The binder covers a mostly helical patch of the DUF4145 domain-containing protein from Arsenophonus apicola, along with the loop at that protein's N-terminus. The patch mixes hydrophobic and charged side chains, and the binder is a nanobody (VHH) that reaches it with all three CDR loops.

Target: MTLPTEDMPEDVKVNYLEAASIYKKSPRGAAVLLRLALQKLCKHLGGDGDNINDDLKKLADKDILSKTLVKVADTIRITGNNAIHPGIIDDRDVDDIAIKLFDFLNIIVRQAITEPKEIKSLYDSK

Starting nanobody: QVQLVESGGGLVQVGGSLRLSCVVSGSTFEPSIVGWYRQAPGKRREMVADILTEEFIKYAGSVKGRFTISRDNAKKTSYLQMNNVKPEDTGVYYCRLDYRGSYWGQGTQVTVSS

Here is the predicted structure of the unmutated complex.
């Protein structure tokens, strides 16, 4: 299981840590907390914080996230009616979707925060 | 106020074992990431191991299979078991608590001798 990256915003990380601490006993509860963490992360990056699907698309249109990442969110059932109607997580895949949400959050932070910082650091080292 | 107190450092022979402890006070211990970092002379401080739960652990590649991190939440304590130590493991080992910010201990010296 993946630890949160160092660049994760603090209010997002708090939800990530709480989800991880309860994951073994309540994968469904962890998934709810991770979706909240994702909403907060989208809002931090310039989304509205209301609809995960719309926010991810907006961020991809701004080149903050790749369009491939938006398609992944749909494939792993993070988006679709789940973003507008608080999600029905398929009971057969509760552990799997929670694991993917942990990874998805870290990928977003790396793509939207960490990589831009690394690029800027290269310019500033001159 | 948050305090992290490391102990268990010292001199150890190549191939030997040493156990480091970190006692945390003045902060919520759960949920948090507790970790061990090290700094050799002239080098940057580097991550050795981080633990949130038994399911969420990360090791540096250089120590994987030789070092084991654990935590005892009732005692607010983290442990680093160092086995099969090498000369490159020499340095000051720092405990880190990550919960609403980072907190660091003062460090404990580990010296690996041949």
């Amino acid at each position: 299981m993946t630890l949160p990256t160092e660049d994760m915003p603090e209010d997002v990380k708090v939800n990530y840590l709480e989800a991880a601490s309860i994951y073994k006993k309540s994968p469904r509860g962890a998934a709810v907390l991770l979706r909240l963490a994702l909403q907060k992360l989208c809002k931090h990056l310039g989304g509205d914080g209301d609809n995960i699907n719309d926010d991810l698309k907006k961020l991809a249109d701004k080149d903050i996230l790749s369009k491939t990442l938006v398609k992944v969110a749909d494939t792993i059932r993070i988006t679709g009616n789940n973003a507008i109607h608080p999600g029905i997580i398929d009971d057969r895949d509760v552990d799997d979707i929670a694991i993917k949400l942990f990874d998805f959050l870290n990928i977003i932070v790396r793509q939207a925060i960490t990589e831009p910082k690394e690029i800027k650091s290269l310019y500033d080292s001159k | 106020q948050v305090q992290l107190v490391e102990s268990g450092g010292g001199l150890v022979q190549v191939g030997g074992s040493l156990r480091l402890s970190c006692v945390v006070s003045g902060s919520t211990f759960e949920p948090s990431i507790v970790g061990w970092y090290r700094q050799a002379p002239g080098k940057r401080r580097e991550m050795v191991a981080d633990i949130l739960t038994e399911e969420f652990i990360k090791y540096a590649g250089s120590v994987k299979g030789r070092f084991t991190i654990s935590r005892d939440n009732a005692k607010k304590t983290s442990y680093l078991q160092m086995n099969n130590v090498k000369p490159e493991d020499t340095g000051v080992y720092y405990c880190r608590l990550d919960y609403r910010g980072s907190y660091w201990g003062q460090g404990t010296q580990v010296t690996v001798s041949s």

All structures and outcomes here are model predictions, untested by experiment. Numbering is sequential along each chain and follows no antibody scheme. Mutations are always in the binder, and each mutant is built on and compared with the running best, initially the starting nanobody.

Problem: I33 (CDR1) and D50 (CDR2) rest on the target's L3, with I33 also reaching P4 and L17. F56 (CDR2) lies against target M1, T2, L3, A20 and F102, and G101 (CDR3) makes a backbone hydrogen bond to target E10. What is your best estimate: does I33Y/D50W/F56W/G101H strengthen, weaken or preserve binding?

Solution: It weakens binding greatly, by this estimate. The mutant cannot be placed reliably, perhaps because three enlarged side chains crowd the target's L3.

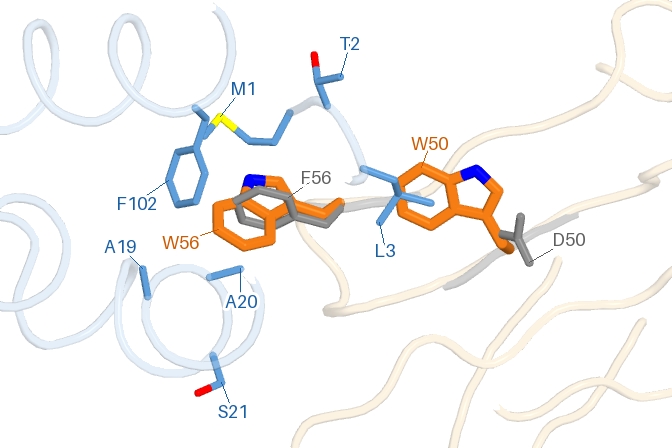
F56W and D50W near target M1, L3, A20 and F102, overlaid on the earlier pose, with old side chains gray, new ones orange and target residues blue. Throughout, dashed lines are the polar contacts of just the one model drawn; a bond that most other predictions lack is treated as absent in the text.

Problem: K58 (CDR2) only grazes the target's L3. Is K58M a gain-of-affinity substitution?

Solution: No, predicted affinity falls sharply, and the binding mode becomes uncertain. Such a marginal contact doesn't explain the loss.

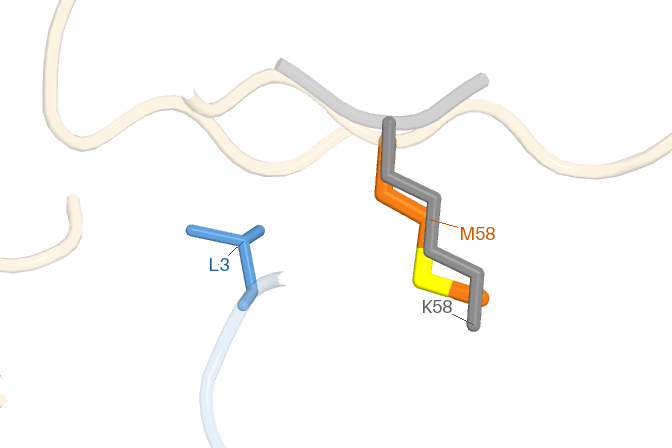
K58M beside target L3.

Problem: I33 and F56 meet the target's N-terminal loop, where I57 (CDR2) brushes M1. Can you tell whether I33W/F56Q/I57Y damages the interface?

Solution: Yes, modelled binding suffers badly, with no convincing complex. Polar glutamine may be a poor substitute for a ring among hydrophobic neighbors, though the two added aromatics could also be responsible.

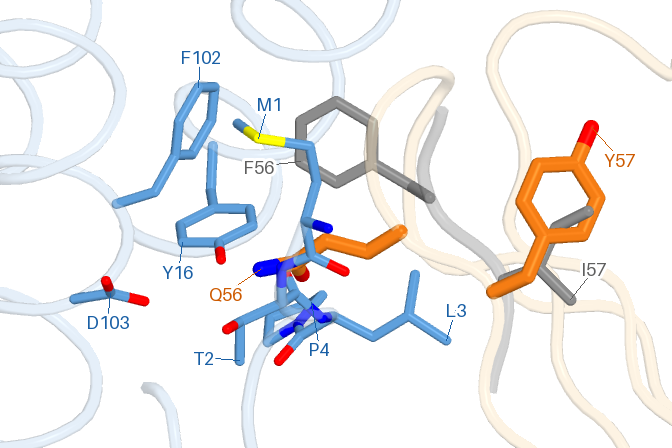
F56Q and I57Y near target M1, L3 and F102, overlaid on the earlier pose.

Problem: Next to F56, E55 (CDR2) hydrogen-bonds backbone to backbone with target M1. R96 (CDR3) forms a salt bridge with target E6. Would you expect E55D/F56L/R96H to strengthen, weaken or preserve binding?

Solution: It weakens binding, by this estimate. D55 gains a salt bridge with target K24, but L56 reaches only M1 and T2, H96 finds no lasting partner, and the binder's L52 loses target A20. The lost packing and E6 pairing probably outweigh the gain.

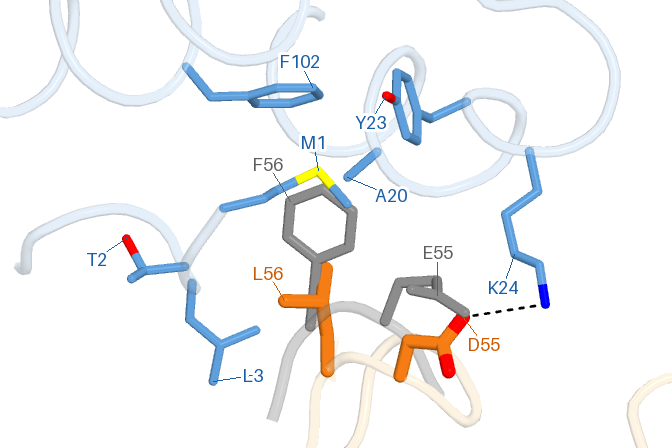
F56L and E55D near target M1, T2, A20, K24 and F102.

Problem: E54 (CDR2) skims the target's K24, and F56 spans M1 to F102. R100 (CDR3) lies against target V14 and makes a backbone hydrogen bond to E10. Does E54K/F56V/R100T gain affinity?

Solution: No, computed affinity drops steeply, and no dependable pose emerges. Lysine may repel K24, while valine offers much less surface than phenylalanine.

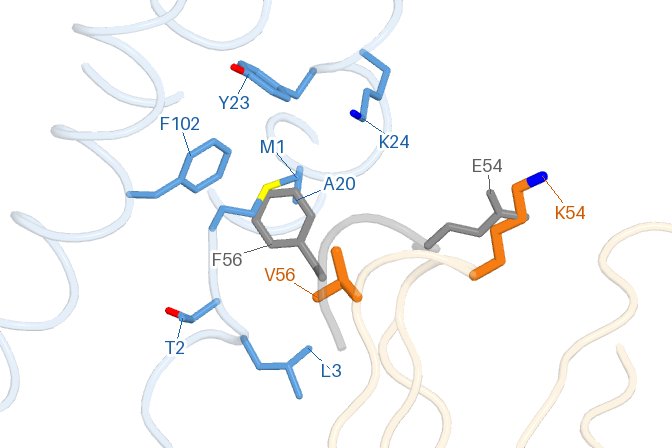
F56V and E54K near target M1, A20, K24 and F102.

Problem: D50 sits against the target's L3. Does D50P damage the interface?

Solution: No, it benefits predicted binding and becomes the running best. P50 keeps the L3 contact, and a nonpolar ring plausibly suits leucine better than a carboxylate, which is costly to shield from water. Elsewhere, the binder's D98 no longer sits close to the like-charged target E10.

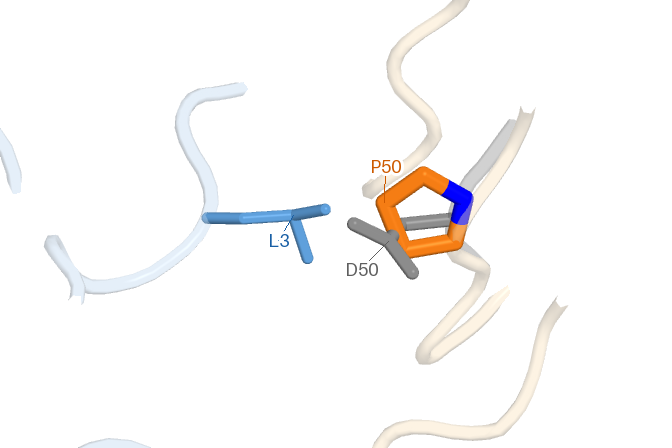
D50P beside target L3.

Problem: S32 (CDR1) grazes target L17, P50 rests on L3, and F56 now contacts M1, T2, A20 and F102. By your estimate, does S32N/P50G/F56Y strengthen, weaken or preserve binding?

Solution: It weakens predicted binding greatly, leaving the pose unresolved. Glycine offers L3 no side chain, and tyrosine may push a hydroxyl into nonpolar surroundings.

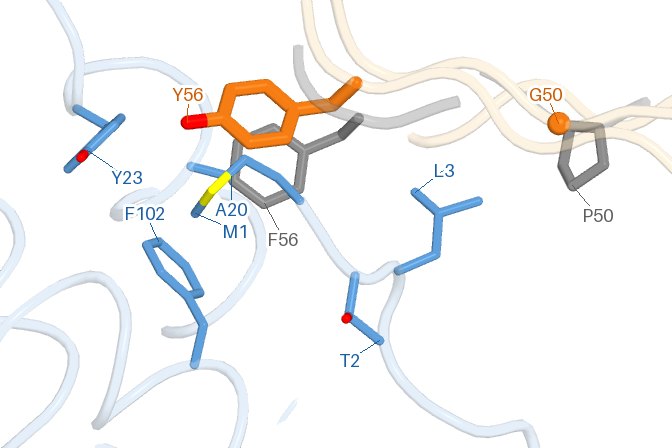
F56Y and P50G near target L3, A20 and F102, overlaid on the earlier pose.

Problem: I33 contacts target L3, P4 and L17, and R100 meets E10 and V14. E55 now adds packing and a salt bridge with target K24 to its M1 bond. Is I33Y/E55L/R100N a gain-of-affinity combination?

Solution: No, modelled affinity is far lower, and the binder has no clear placement. Tyrosine may not fit isoleucine's space, but the mutations cannot be judged separately.

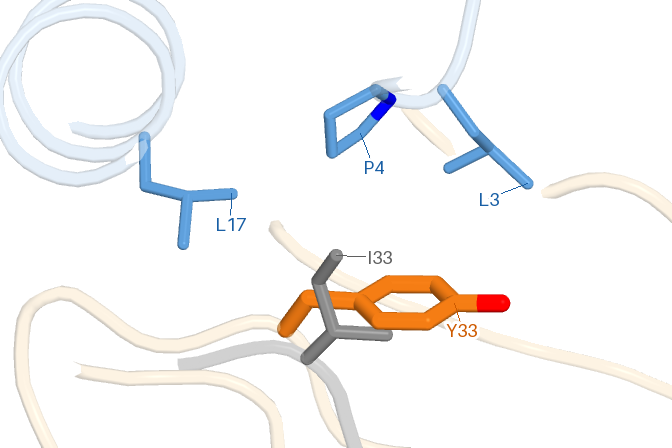
I33Y near target L3, P4 and L17.

Problem: The same three binder residues face target L3/P4/L17, M1/K24 and E10/V14. Does I33F/E55Y/R100H damage the interface?

Solution: Yes, predicted binding suffers severely, again without a trustworthy pose. Every aromatic tried at position 33 has come in a much poorer mutant, suggesting limited room, though none was tried alone.

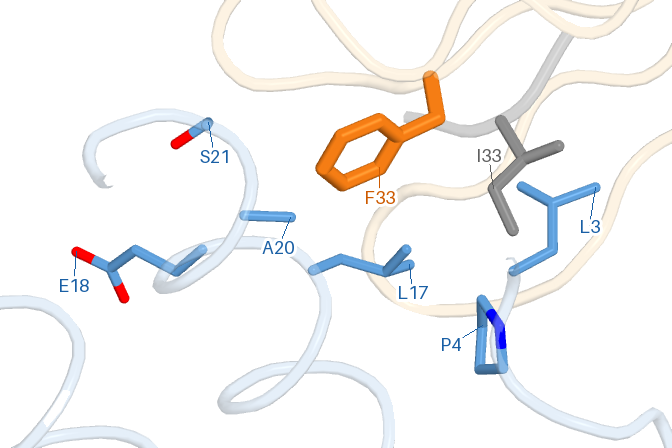
I33F near target L3, P4 and L17.

Problem: S32 borders target L17, P50 covers L3, E55 holds M1 and K24, and F56 reaches A20 and F102. Would S32E/P50V/E55F/F56V strengthen, weaken or preserve binding?

Solution: It weakens binding greatly, by this estimate. No pose is credible enough to inspect, but shrinking F56 is again a suspect.

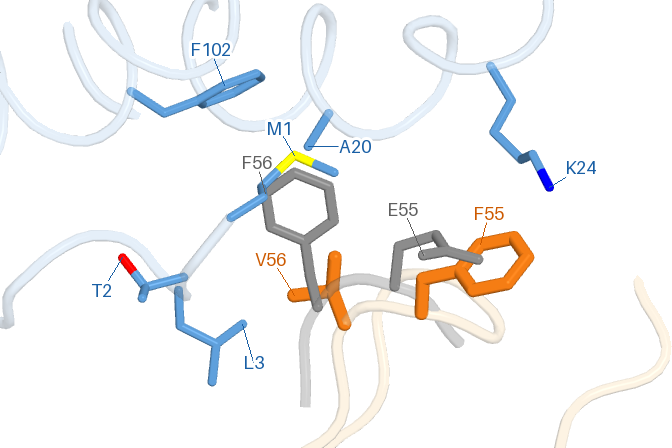
F56V and E55F near target M1, A20, K24 and F102.

Problem: E55 and F56 flank the target's M1. In CDR3, D98 now lightly touches target K13 and L17, and G101 bonds to E10. Does E55Y/F56E/D98N/G101Q gain affinity?

Solution: No, expected affinity plunges, and the complex is poorly defined. A charge at position 56 probably sits badly beside the target's A20 and F102.

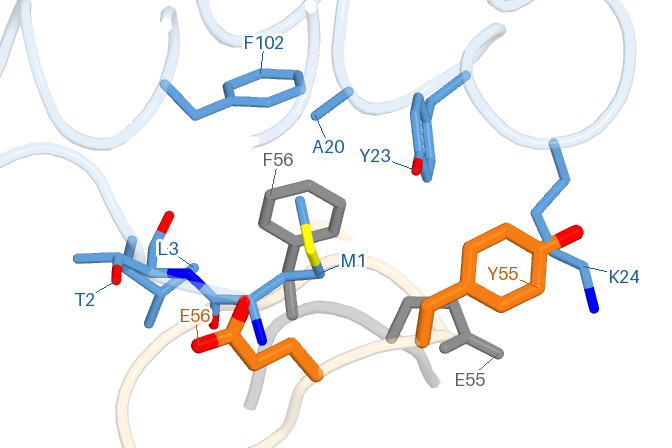
F56E and E55Y near target M1, A20, K24 and F102, overlaid on the earlier pose.

Problem: L52 (CDR2) nestles against target L3, L17 and A20. S32 borders L17, E55 holds M1 and K24, and R100 meets E10 and V14. Can you tell whether S32N/L52F/E55S/R100I damages the interface?

Solution: Yes, computed binding suffers heavily, with no settled orientation. Phenylalanine may overfill leucine's site, although any of the four could contribute.

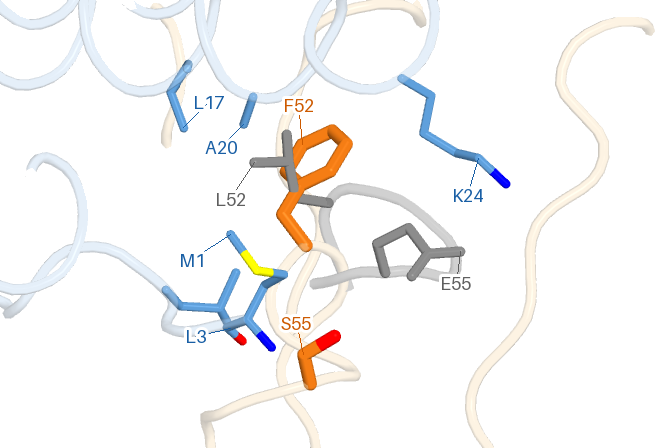
L52F and E55S near target M1, L3, L17, A20 and K24, overlaid on the earlier pose.

Problem: P31 (CDR1) lies on the target's L17 and E18, S32 skims L17, and P50 covers L3. What is your estimate for P31Y/S32E/P50I: stronger, weaker or preserved binding?

Solution: Much weaker, by this estimate, and the pose is uncertain. Replacing two prolines may alter the loops' shapes, and E32 could repel target E18.

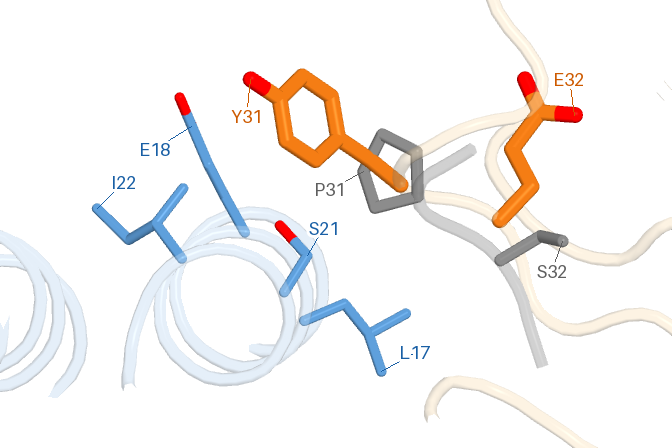
P31Y and S32E near target L17, E18 and S21.

Problem: E55 holds target M1 and K24, Y99 (CDR3) brushes E10 and L17, and R100 meets E10 and V14. Is E55L/Y99W/R100K a gain-of-affinity combination?

Solution: Yes, predicted affinity improves, making this the running best. L55 keeps the M1 bond and meets target Y23, while the binder's E54 takes over the K24 salt bridge. W99 spreads across target V14, L17 and E18, and K100 keeps the E10 bond but leaves V14. Added hydrophobic contact probably helps, though E55L also appeared in a much poorer mutant and cannot take the credit alone.

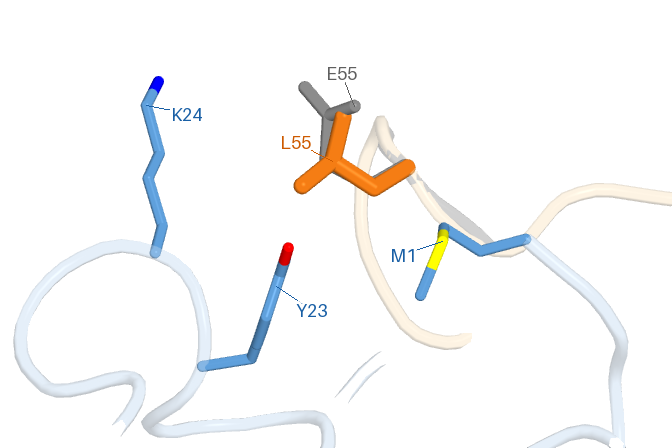
E55L near target M1, Y23 and K24.

Problem: P31 lies on target L17 and E18, D98 again forms a salt bridge with K13, and K100 bonds to E10. Does P31A/D98E/K100R damage the interface?

Solution: Yes, predicted binding suffers. A31 retains only target E18, and E98 keeps K13 but approaches the like-charged E6. R100 regains V14, while W99 loses both V14 and L17. Thinner coverage of L17 and charge repulsion are plausible causes.

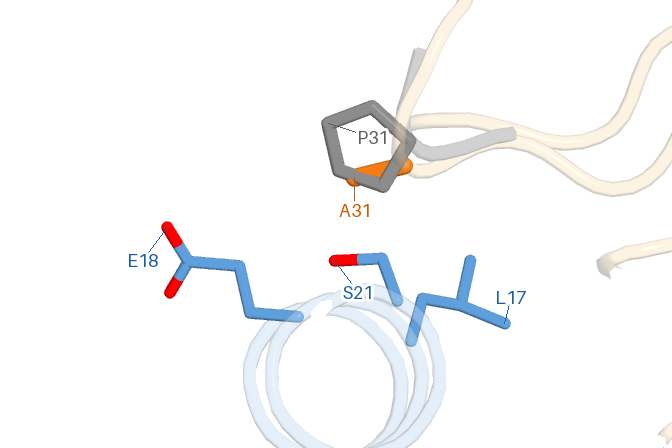
P31A near target L17, E18 and S21.

Problem: L52 now contacts target L17 and A20. D98 pairs with K13, W99 covers V14, L17 and E18, and G101 bonds to E10. Would you expect L52I/D98S/W99Y/G101T to strengthen, weaken or preserve binding?

Solution: It strengthens binding, by this estimate, and becomes the running best. I52 adds target L3, S98 hydrogen-bonds to K13, and the restored Y99 contacts V14 and makes a backbone hydrogen bond to K13. T101 only skims E10. The binder's F56 trades target T2 for Y23, and I33 loses L3. Neutral serine may satisfy K13 without repelling nearby glutamates, but its share of the gain is unknown.

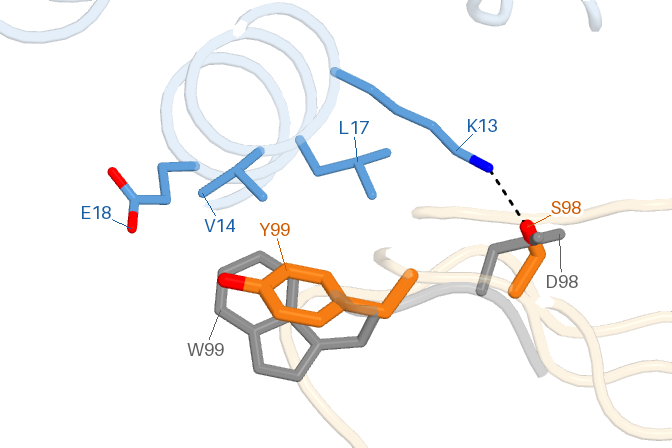
W99Y and D98S near target K13, V14, L17 and E18.

That mutant is the overall best. It carries D50P/L52I/E55L/D98S/R100K/G101T and is predicted to bind far better than the start, with a well-defined interface.

Final nanobody: QVQLVESGGGLVQVGGSLRLSCVVSGSTFEPSIVGWYRQAPGKRREMVAPIITELFIKYAGSVKGRFTISRDNAKKTSYLQMNNVKPEDTGVYYCRLSYKTSYWGQGTQVTVSS

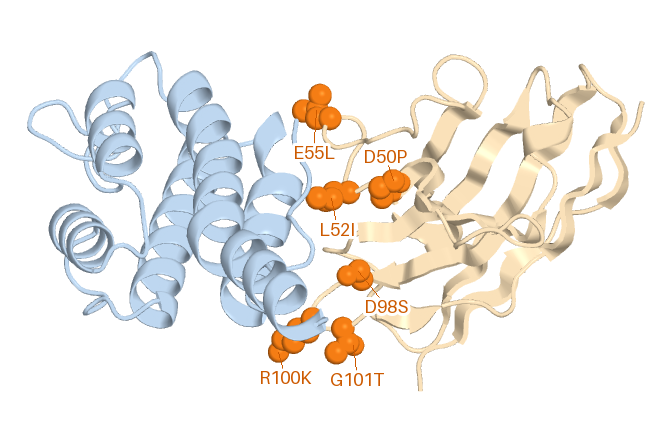
The final complex, with the target pale blue, the binder pale orange and side chains that differ from the start as orange spheres.

The predictions favor compact nonpolar side chains over the target's L3, P4, L17 and A20, supplied by binder P31, I33, P50 and I52. They favor F56 against target M1, A20, Y23 and F102, with L55 beside it, bonded to M1's backbone. Polar partners complete the interface: binder E54 for target K24, R96 for E6, and S98 and Y99 for K13, while Y99 and K100 cover V14.

The clearest single lesson is that proline is favored over aspartate at position 50. K58 also appears worth keeping, for reasons its contacts don't reveal. The predictions disfavor aromatics at 33, any tested replacement of F56, and an acidic side chain reaching toward the target's E6, though these warnings all come from combined mutations.